Septicolysin and a three-helix minibinder: questions for self-study

The target is septicolysin from Prevotella, whose sequence here may be one domain of the protein: MSPSALKQLTDKHRKNLRHNNVASGNGTQQRCDTDKNNRDMKLAEALSIRKDLTKKIEIIKSRLISNVRLQEGDEPSEQPAELFKELDSCLVQLESLIARINKTNMHTKADGRTLTEMMAEKEVLTKRIAIIADVADKANETQDRYSRSEIKMVTTIDVKALNKQMDKLSERLRKLDISIQGLNFLTDLED
The starting design is a 65-residue minibinder: MTEEELKKEFERLARLHLEAVMDGSPEADKYMKAALKLMNENKGKSGSEAYRSVVADFVEDYKNQ

Predicted complex (target, then binder):
Amino acid sequence: MSPSALKQLTDKHRKNLRHNNVASGNGTQQRCDTDKNNRDMKLAEALSIRKDLTKKIEIIKSRLISNVRLQEGDEPSEQPAELFKELDSCLVQLESLIARINKTNMHTKADGRTLTEMMAEKEVLTKRIAIIADVADKANETQDRYSRSEIKMVTTIDVKALNKQMDKLSERLRKLDISIQGLNFLTDLED
Amino acid sequence: MTEEELKKEFERLARLHLEAVMDGSPEADKYMKAALKLMNENKGKSGSEAYRSVVADFVEDYKNQ
């Protein structure tokens, strides 16, 4: 038996929470129950829940660490077995949510681009603007009159061109960010 | 809350959220969560359409800067 036996036990445990009884005919019962019981969730809500789950997981980790080694004679204020059970539940939810968010991002399009591509552009634009701002700030430094160095410093770049580029990129980033936020609110999270 | 009141409140929250995002304000999360709470408490689609309208208005405004 390969190491996959442990994986199968873990998957069986997770699926018992959502595993439907197919004795009534077929698996379509899950579709009806899932649609009604799961509420239509927007992508923005899913992103917020993912953030909250991540924070909760860190808190559970801290509670576990606080309870696994105690002074002799003390009892844990919380049982580690129950904390691990809660942790497993959160991690199962997080894994599902990450997969659904990524799938939704890949399938959501605006202006011929997926939401994944738009988010990648946002990340790169943010980096580029930050770099240009730092470069422009350095180029605008005045010579310190109290410098012990008598060496005169000069700029080697066209600062006006950089500032115009930064303004144009900042406008593009603002429009992109608005579009992403709108899509997050309007897009239903996929299964 | 009537459908019209809900639509106006959602438009207000969506505008506050988008303005906070553009300003880099830490209050962006506050308005986002308020808008999501309103949407979840009221299952009608009028809130979603109001948000799309606000996004379109902001994009148009920035084309003129």
No laboratory binding data stand behind anything below; every structure and every effect is computed, and "the parent" always means the best-ranked design so far, beginning with the starting design.

Q: Which direction does the predicted affinity for septicolysin move with Met39 to Lys (helix 2) and Tyr62 to Phe (helix 3)?

A: Downward, so the parent stays as it is. In the parent, the binder's Met39 lies against the target's Lys42, and its Tyr62 rests on the target's Arg174, Lys175 and Ile178. The variant has no reliably modelled pose, so its new contacts can't be read. One likely factor is that Lys39 brings a positive charge towards the positive Lys42, but the two mutations aren't separated.

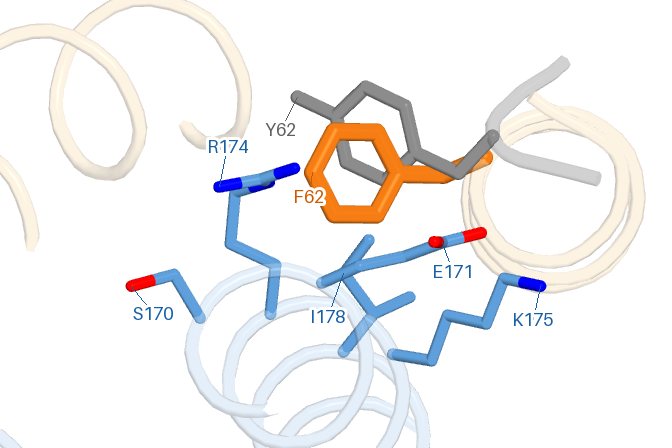
Tyr62 to Phe, laid onto the earlier design's pose, with the old side chain gray, the new one orange and the target's Arg174, Lys175 and Ile178 among the residues in blue. Here and below, any dashes link polar atoms that lie close in one sampled model; a bond that most other predictions lack is treated as absent in the text.

Q: So if I introduce Met22 to Leu (helix 1), Asp29 to Asn and Met39 to Phe (both helix 2), does predicted binding go down?

A: Yes, it drops, and none of the three is kept. In the parent, the binder's Met22 touches the target's Ile178, Asp29 forms a salt bridge with the target's Lys51, and Met39 covers Lys42. Again the variant's pose is too uncertain to read. Asn is neutral, so it can't keep the salt bridge, which may be part of the cost; the shares of the other two are unknown.

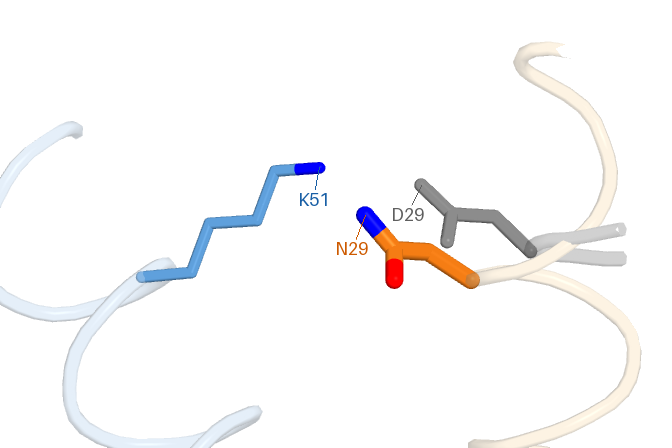
Asp29 to Asn, with the target's Lys51.

Q: Could I trouble you to assess whether His17 to Asn (helix 1) and Ala35 to Leu (helix 2) turn the parent into a better or a worse binder, as predicted?

A: A better binder, and both mutations carry forward. The binder's His17 has a hydrogen bond to the target's Gln181 and contact with Phe185; Asn17 keeps only the hydrogen bond. Residue 35 stays against Phe185, now with a larger apolar side chain, which plausibly helps. Elsewhere, the backbone of the binder's Tyr62 gains a hydrogen bond to Arg174, while Leu18 loses its packing with Ile178. The pair was tried together, so neither earns the credit alone.

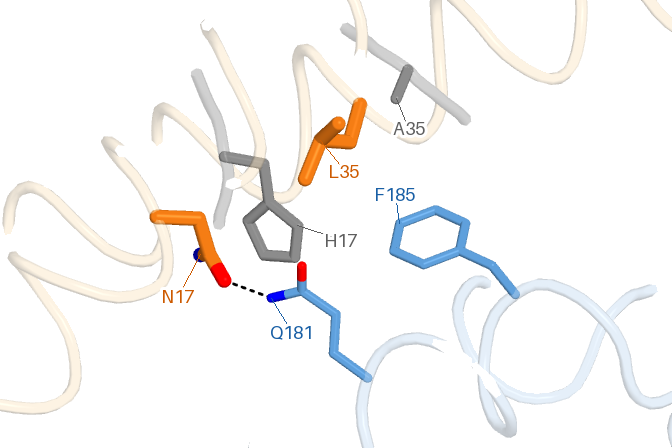
His17 to Asn and Ala35 to Leu, with the target's Gln181 and Phe185.

Q: Which direction does the predicted affinity move with Leu18 to Asp (helix 1) and Lys43 to Ser (the loop after helix 2)?

A: Downward, and by a large margin; the parent is unchanged. There, the binder's Leu18 lightly contacts the target's Asp177, and the side chain of Lys43 hydrogen-bonds to the backbone of the target's Asp40. The variant's pose can't be trusted in detail. Placing an acidic Asp18 near the acidic Asp177 probably hurts, though the loss of Lys43 may contribute too.

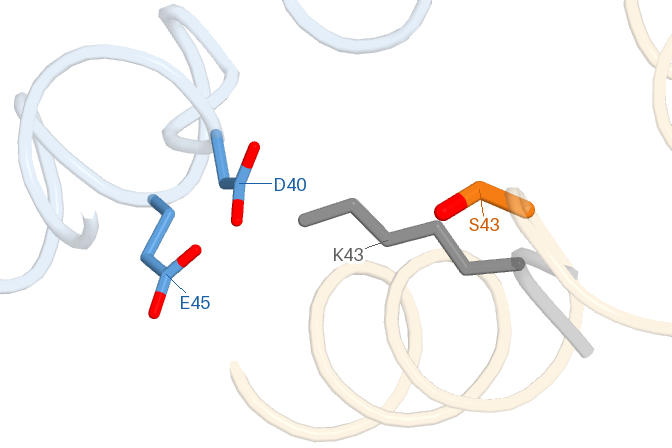
Lys43 to Ser, laid onto the earlier design's pose, with the target's Asp40 and Glu45.

Q: So if I introduce Lys33 to Arg, Met39 to Tyr (both helix 2) and Ser48 to Glu (helix 3), does predicted binding go down?

A: No, it goes up, and all three become part of the parent. The binder's Arg33 keeps the salt bridge Lys33 had with the target's Asp52 and adds a hydrogen bond to Ser48 of the target. Tyr39 still covers Lys42 but gives up contact with Phe185. The binder's residue 48 had no lasting contact; as Glu it forms a salt bridge with Lys42, a sensible pairing of opposite charges. The pose also shifts, bringing the binder's Tyr51 and Val55 onto Phe185, so the gain can't be assigned to one mutation.

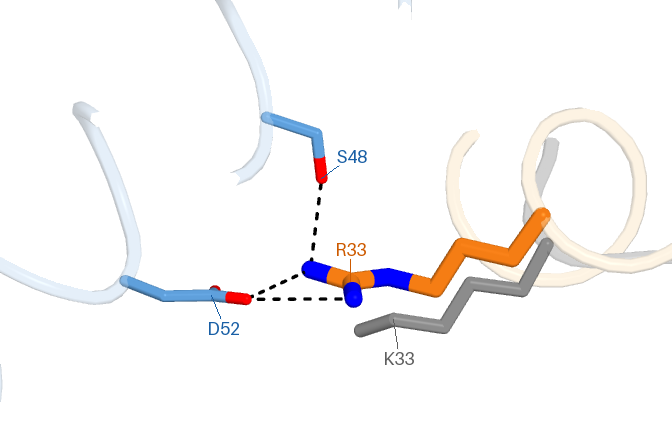
Lys33 to Arg, with the old binder laid onto the new pose and the target's Ser48 and Asp52.

Q: Could I trouble you to assess whether Glu48 to Arg (helix 3) turns the parent into a better or a worse binder, as predicted?

A: Neither; it stays comparable, and Glu48 is retained. The binder's Glu48 pairs with the target's Lys42, whereas Arg48 pairs with the target's Asp40. One salt bridge replaces another, which may be why reversing the charge costs so little. The binder's Arg52 does lose its hydrogen bond to the backbone of Leu186.

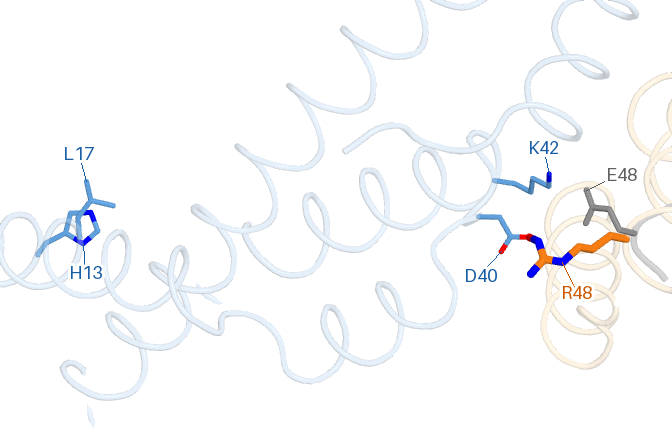
Glu48 to Arg, with the target's Asp40 and Lys42 among the residues drawn.

Q: Which direction does the predicted affinity move with Val21 to Gln (helix 1), Tyr39 to Asp (helix 2) and Tyr51 to Phe (helix 3)?

A: Downward, and far; nothing is carried forward. The binder's Tyr51 both packs against the target's Phe185 and hydrogen-bonds to its backbone. Phe51 keeps the packing, but without a hydroxyl it can't make that bond, a likely part of the loss. Gln21 has firmer contact with Gln181 than Val21 did, and Asp39 leaves Lys42 for Phe185. The pose moves as well, so the three effects remain tangled.

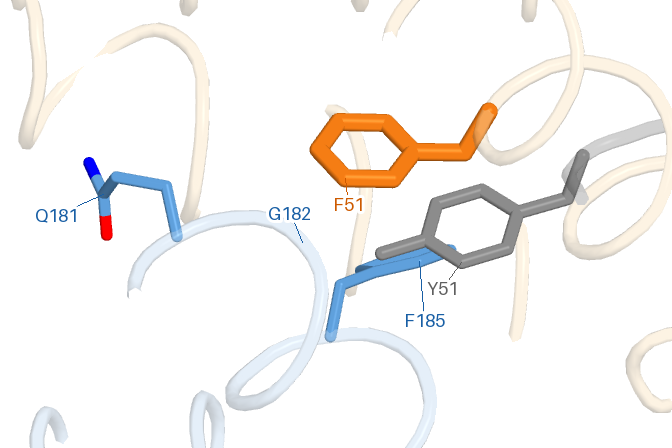
Tyr51 to Phe, with the old binder laid onto the new pose and the target's Gln181, Gly182 and Phe185.

Q: So if I introduce Lys63 to Glu (helix 3), does predicted binding go down?

A: Yes, it drops, and Lys63 stays. Both side chains hydrogen-bond to the target's Ser179, and Glu63 even adds contacts with the target's Met1. Against that, the backbone of the binder's Tyr62 loses its hydrogen bond to Arg174. The contacts as a whole don't clearly explain the result.

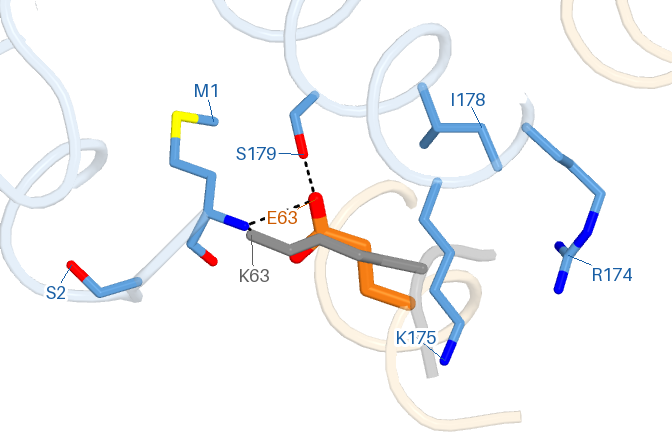
Lys63 to Glu, with the target's Met1, Arg174 and Ser179 among the residues drawn.

Q: Could I trouble you to assess whether Leu35 to Phe (helix 2) and Arg52 to Leu (helix 3) turn the parent into a better or a worse binder, as predicted?

A: A much worse binder, so the parent stands. Phe35 still sits against the target's Phe185. The binder's Arg52 lies near the like-charged Lys42, yet it packs against Leu186 and hydrogen-bonds to that residue's backbone. Leu52 has no polar group to make the bond and offers only faint contacts, which may account for some of the damage. The Glu48 to Lys42 salt bridge disappears too, and the two mutations aren't separated.

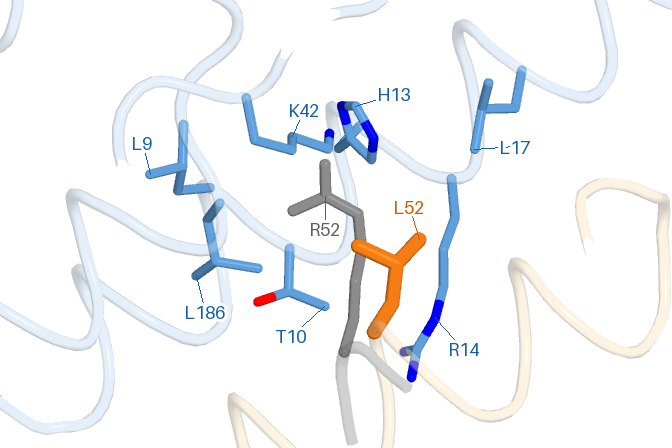
Arg52 to Leu, with the target's Lys42 and Leu186 among the residues drawn.

Q: Which direction does the predicted affinity move with Val59 to Ala (helix 3)?

A: Downward, and Val59 is kept. In both designs, residue 59 of the binder has only slight contact with the target's Ile178 and Gly182. Ala offers less apolar surface, a modest but plausible reason for the loss. The binder's Met22 gains contact with Ile178, while the Tyr62 backbone loses its bond to Arg174.

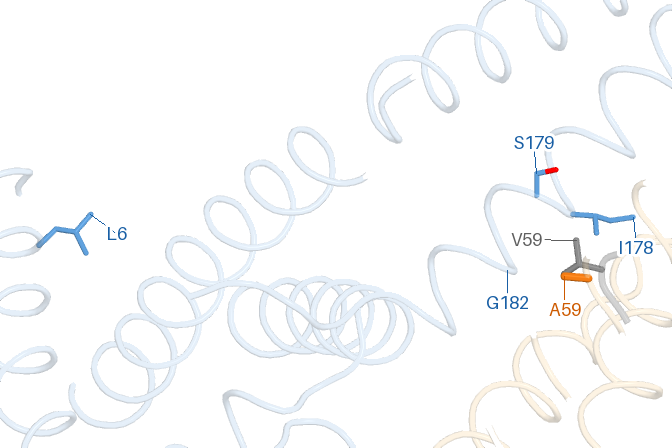
Val59 to Ala, with the target's Ile178 and Gly182 among the residues drawn.

Q: So if I introduce Tyr51 to Leu and Val55 to Ile (both helix 3), does predicted binding go down?

A: Yes, it drops a long way, and neither mutation is kept. The binder's Tyr51 loses both its packing on the target's Phe185 and its hydrogen bond to that residue's backbone; Leu51 has no lasting contact. Ile55 still covers Phe185 and Leu186, as Val55 did. Losing the aromatic, hydroxyl-bearing side chain is the likelier problem, but the pose shifts and the pair is untested apart.

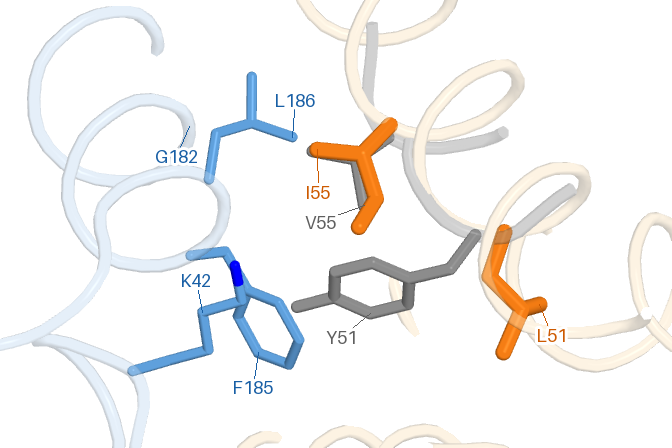
Tyr51 to Leu and Val55 to Ile, with the target's Lys42, Gly182, Phe185 and Leu186.

Q: Could I trouble you to assess whether Glu3 to Asp (helix 1) turns the parent into a better or a worse binder, as predicted?

A: A better binder, and Asp3 joins the parent. Residue 3 has no lasting contact with the target before or after, and its charge is unchanged. The binder's Met22 picks up contact with Ile178, but nothing here ties that to residue 3, so the gain is unexplained.

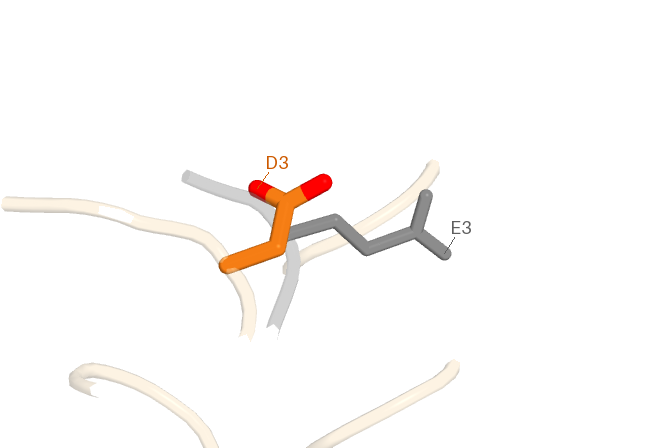
Glu3 to Asp, with no target residue close enough to be drawn.

Q: Which direction does the predicted affinity move with Met22 to Ala (helix 1) and Asp61 to Lys (helix 3)?

A: Upward, and by a large margin; both mutations carry forward. The binder's Met22 touches the target's Arg174 and Ile178, while Ala22 keeps only Arg174. Residue 61 has no lasting contact in either form. Nearby, the binder's Val21 gains Asp177 and Ile178, and Asn17 packs against Gln181. Perhaps the smaller Ala22 leaves room for these neighbours, but the share due to Lys61 is unknown.

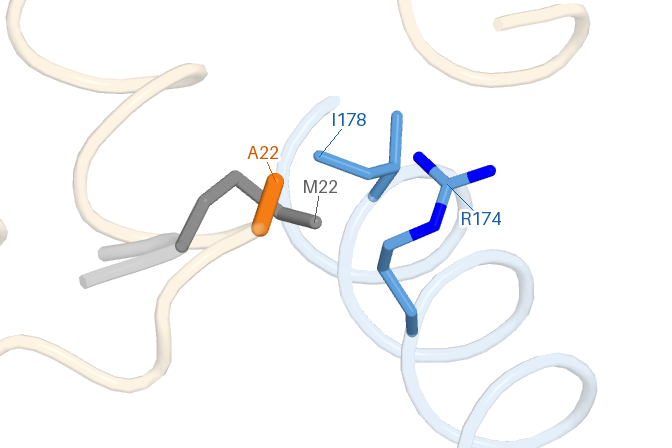
Met22 to Ala, with the target's Arg174 and Ile178.

Q: So if I introduce Glu48 to Ser (helix 3), does predicted binding go down?

A: Yes, it drops, and Glu48 stays. The binder's Glu48 holds a salt bridge with the target's Lys42; Ser48, being uncharged, loses it and finds no lasting contact instead. That loss is the likely reason, and it fits the earlier result in which Arg48 found a charged partner of its own and held steady.

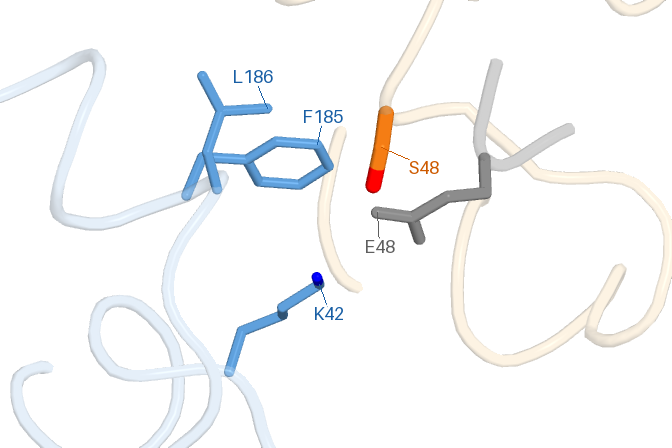
Glu48 to Ser, with the old binder laid onto the new pose and the target's Lys42, Phe185 and Leu186.

Q: Could I trouble you to assess whether Ala22 to Ile (helix 1) and Leu36 to Ile (helix 2) turn the parent into a better or a worse binder, as predicted?

A: A far worse binder, and the parent is unchanged. Ile22 regains contact with the target's Ile178, but the neighbouring Asn17 and Val21 lose some of theirs. The binder's Leu36 touches Ala44, Glu45 and Phe185; Ile36 loses Phe185. That lost apolar contact may matter, though the two mutations can't be told apart.

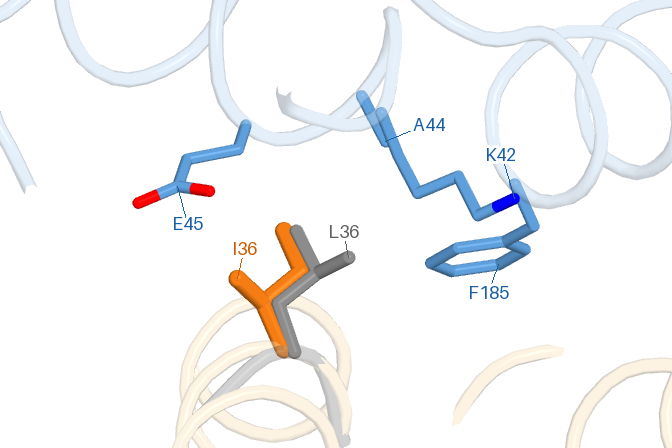
Leu36 to Ile, with the target's Lys42, Ala44, Glu45 and Phe185.

The best design overall is the one that gained Ala22 and Lys61. It also carries Asp3, Asn17, Arg33, Leu35, Tyr39 and Glu48, and is predicted to bind far better than the starting design: MTDEELKKEFERLARLNLEAVADGSPEADKYMRALLKLYNENKGKSGEEAYRSVVADFVEKYKNQ

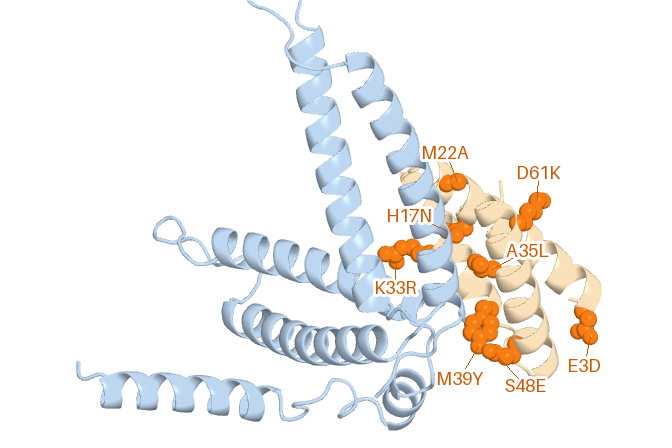
The whole final complex, with the target pale blue, the binder pale orange and the side chains that differ from the start shown as orange spheres.

What does this target want from a binder? The predictions favor an apolar surface around the target's Phe185, built from Met32, Leu35, Leu36 and Val55, with Tyr51 supplying both an aromatic ring and a hydroxyl. Phe and Leu at position 51 both appear in much weaker designs, though never alone. Beside Ile178 and Gln181, they favor apolar Leu18, Val21 and Val59, with Asn17 bonding to Gln181. Ala is the best choice seen at position 22, with its credit shared with Lys61.

Around this patch, charges should match their partners: Asp29 with Lys51, Arg33 with Asp52, and Glu48 with Lys42. Position 48 seems to need a charge, since Arg holds steady and Ser does not. Tyr39 suits Lys42, while Arg52 and Lys63 are best left alone. What to avoid is an acidic residue at 18, a loss of bulk at 59 and, more tentatively, Lys, Phe or Asp at 39, which were only tried alongside other mutations. Asp3 is a reminder that some predicted gains have no visible cause at the interface.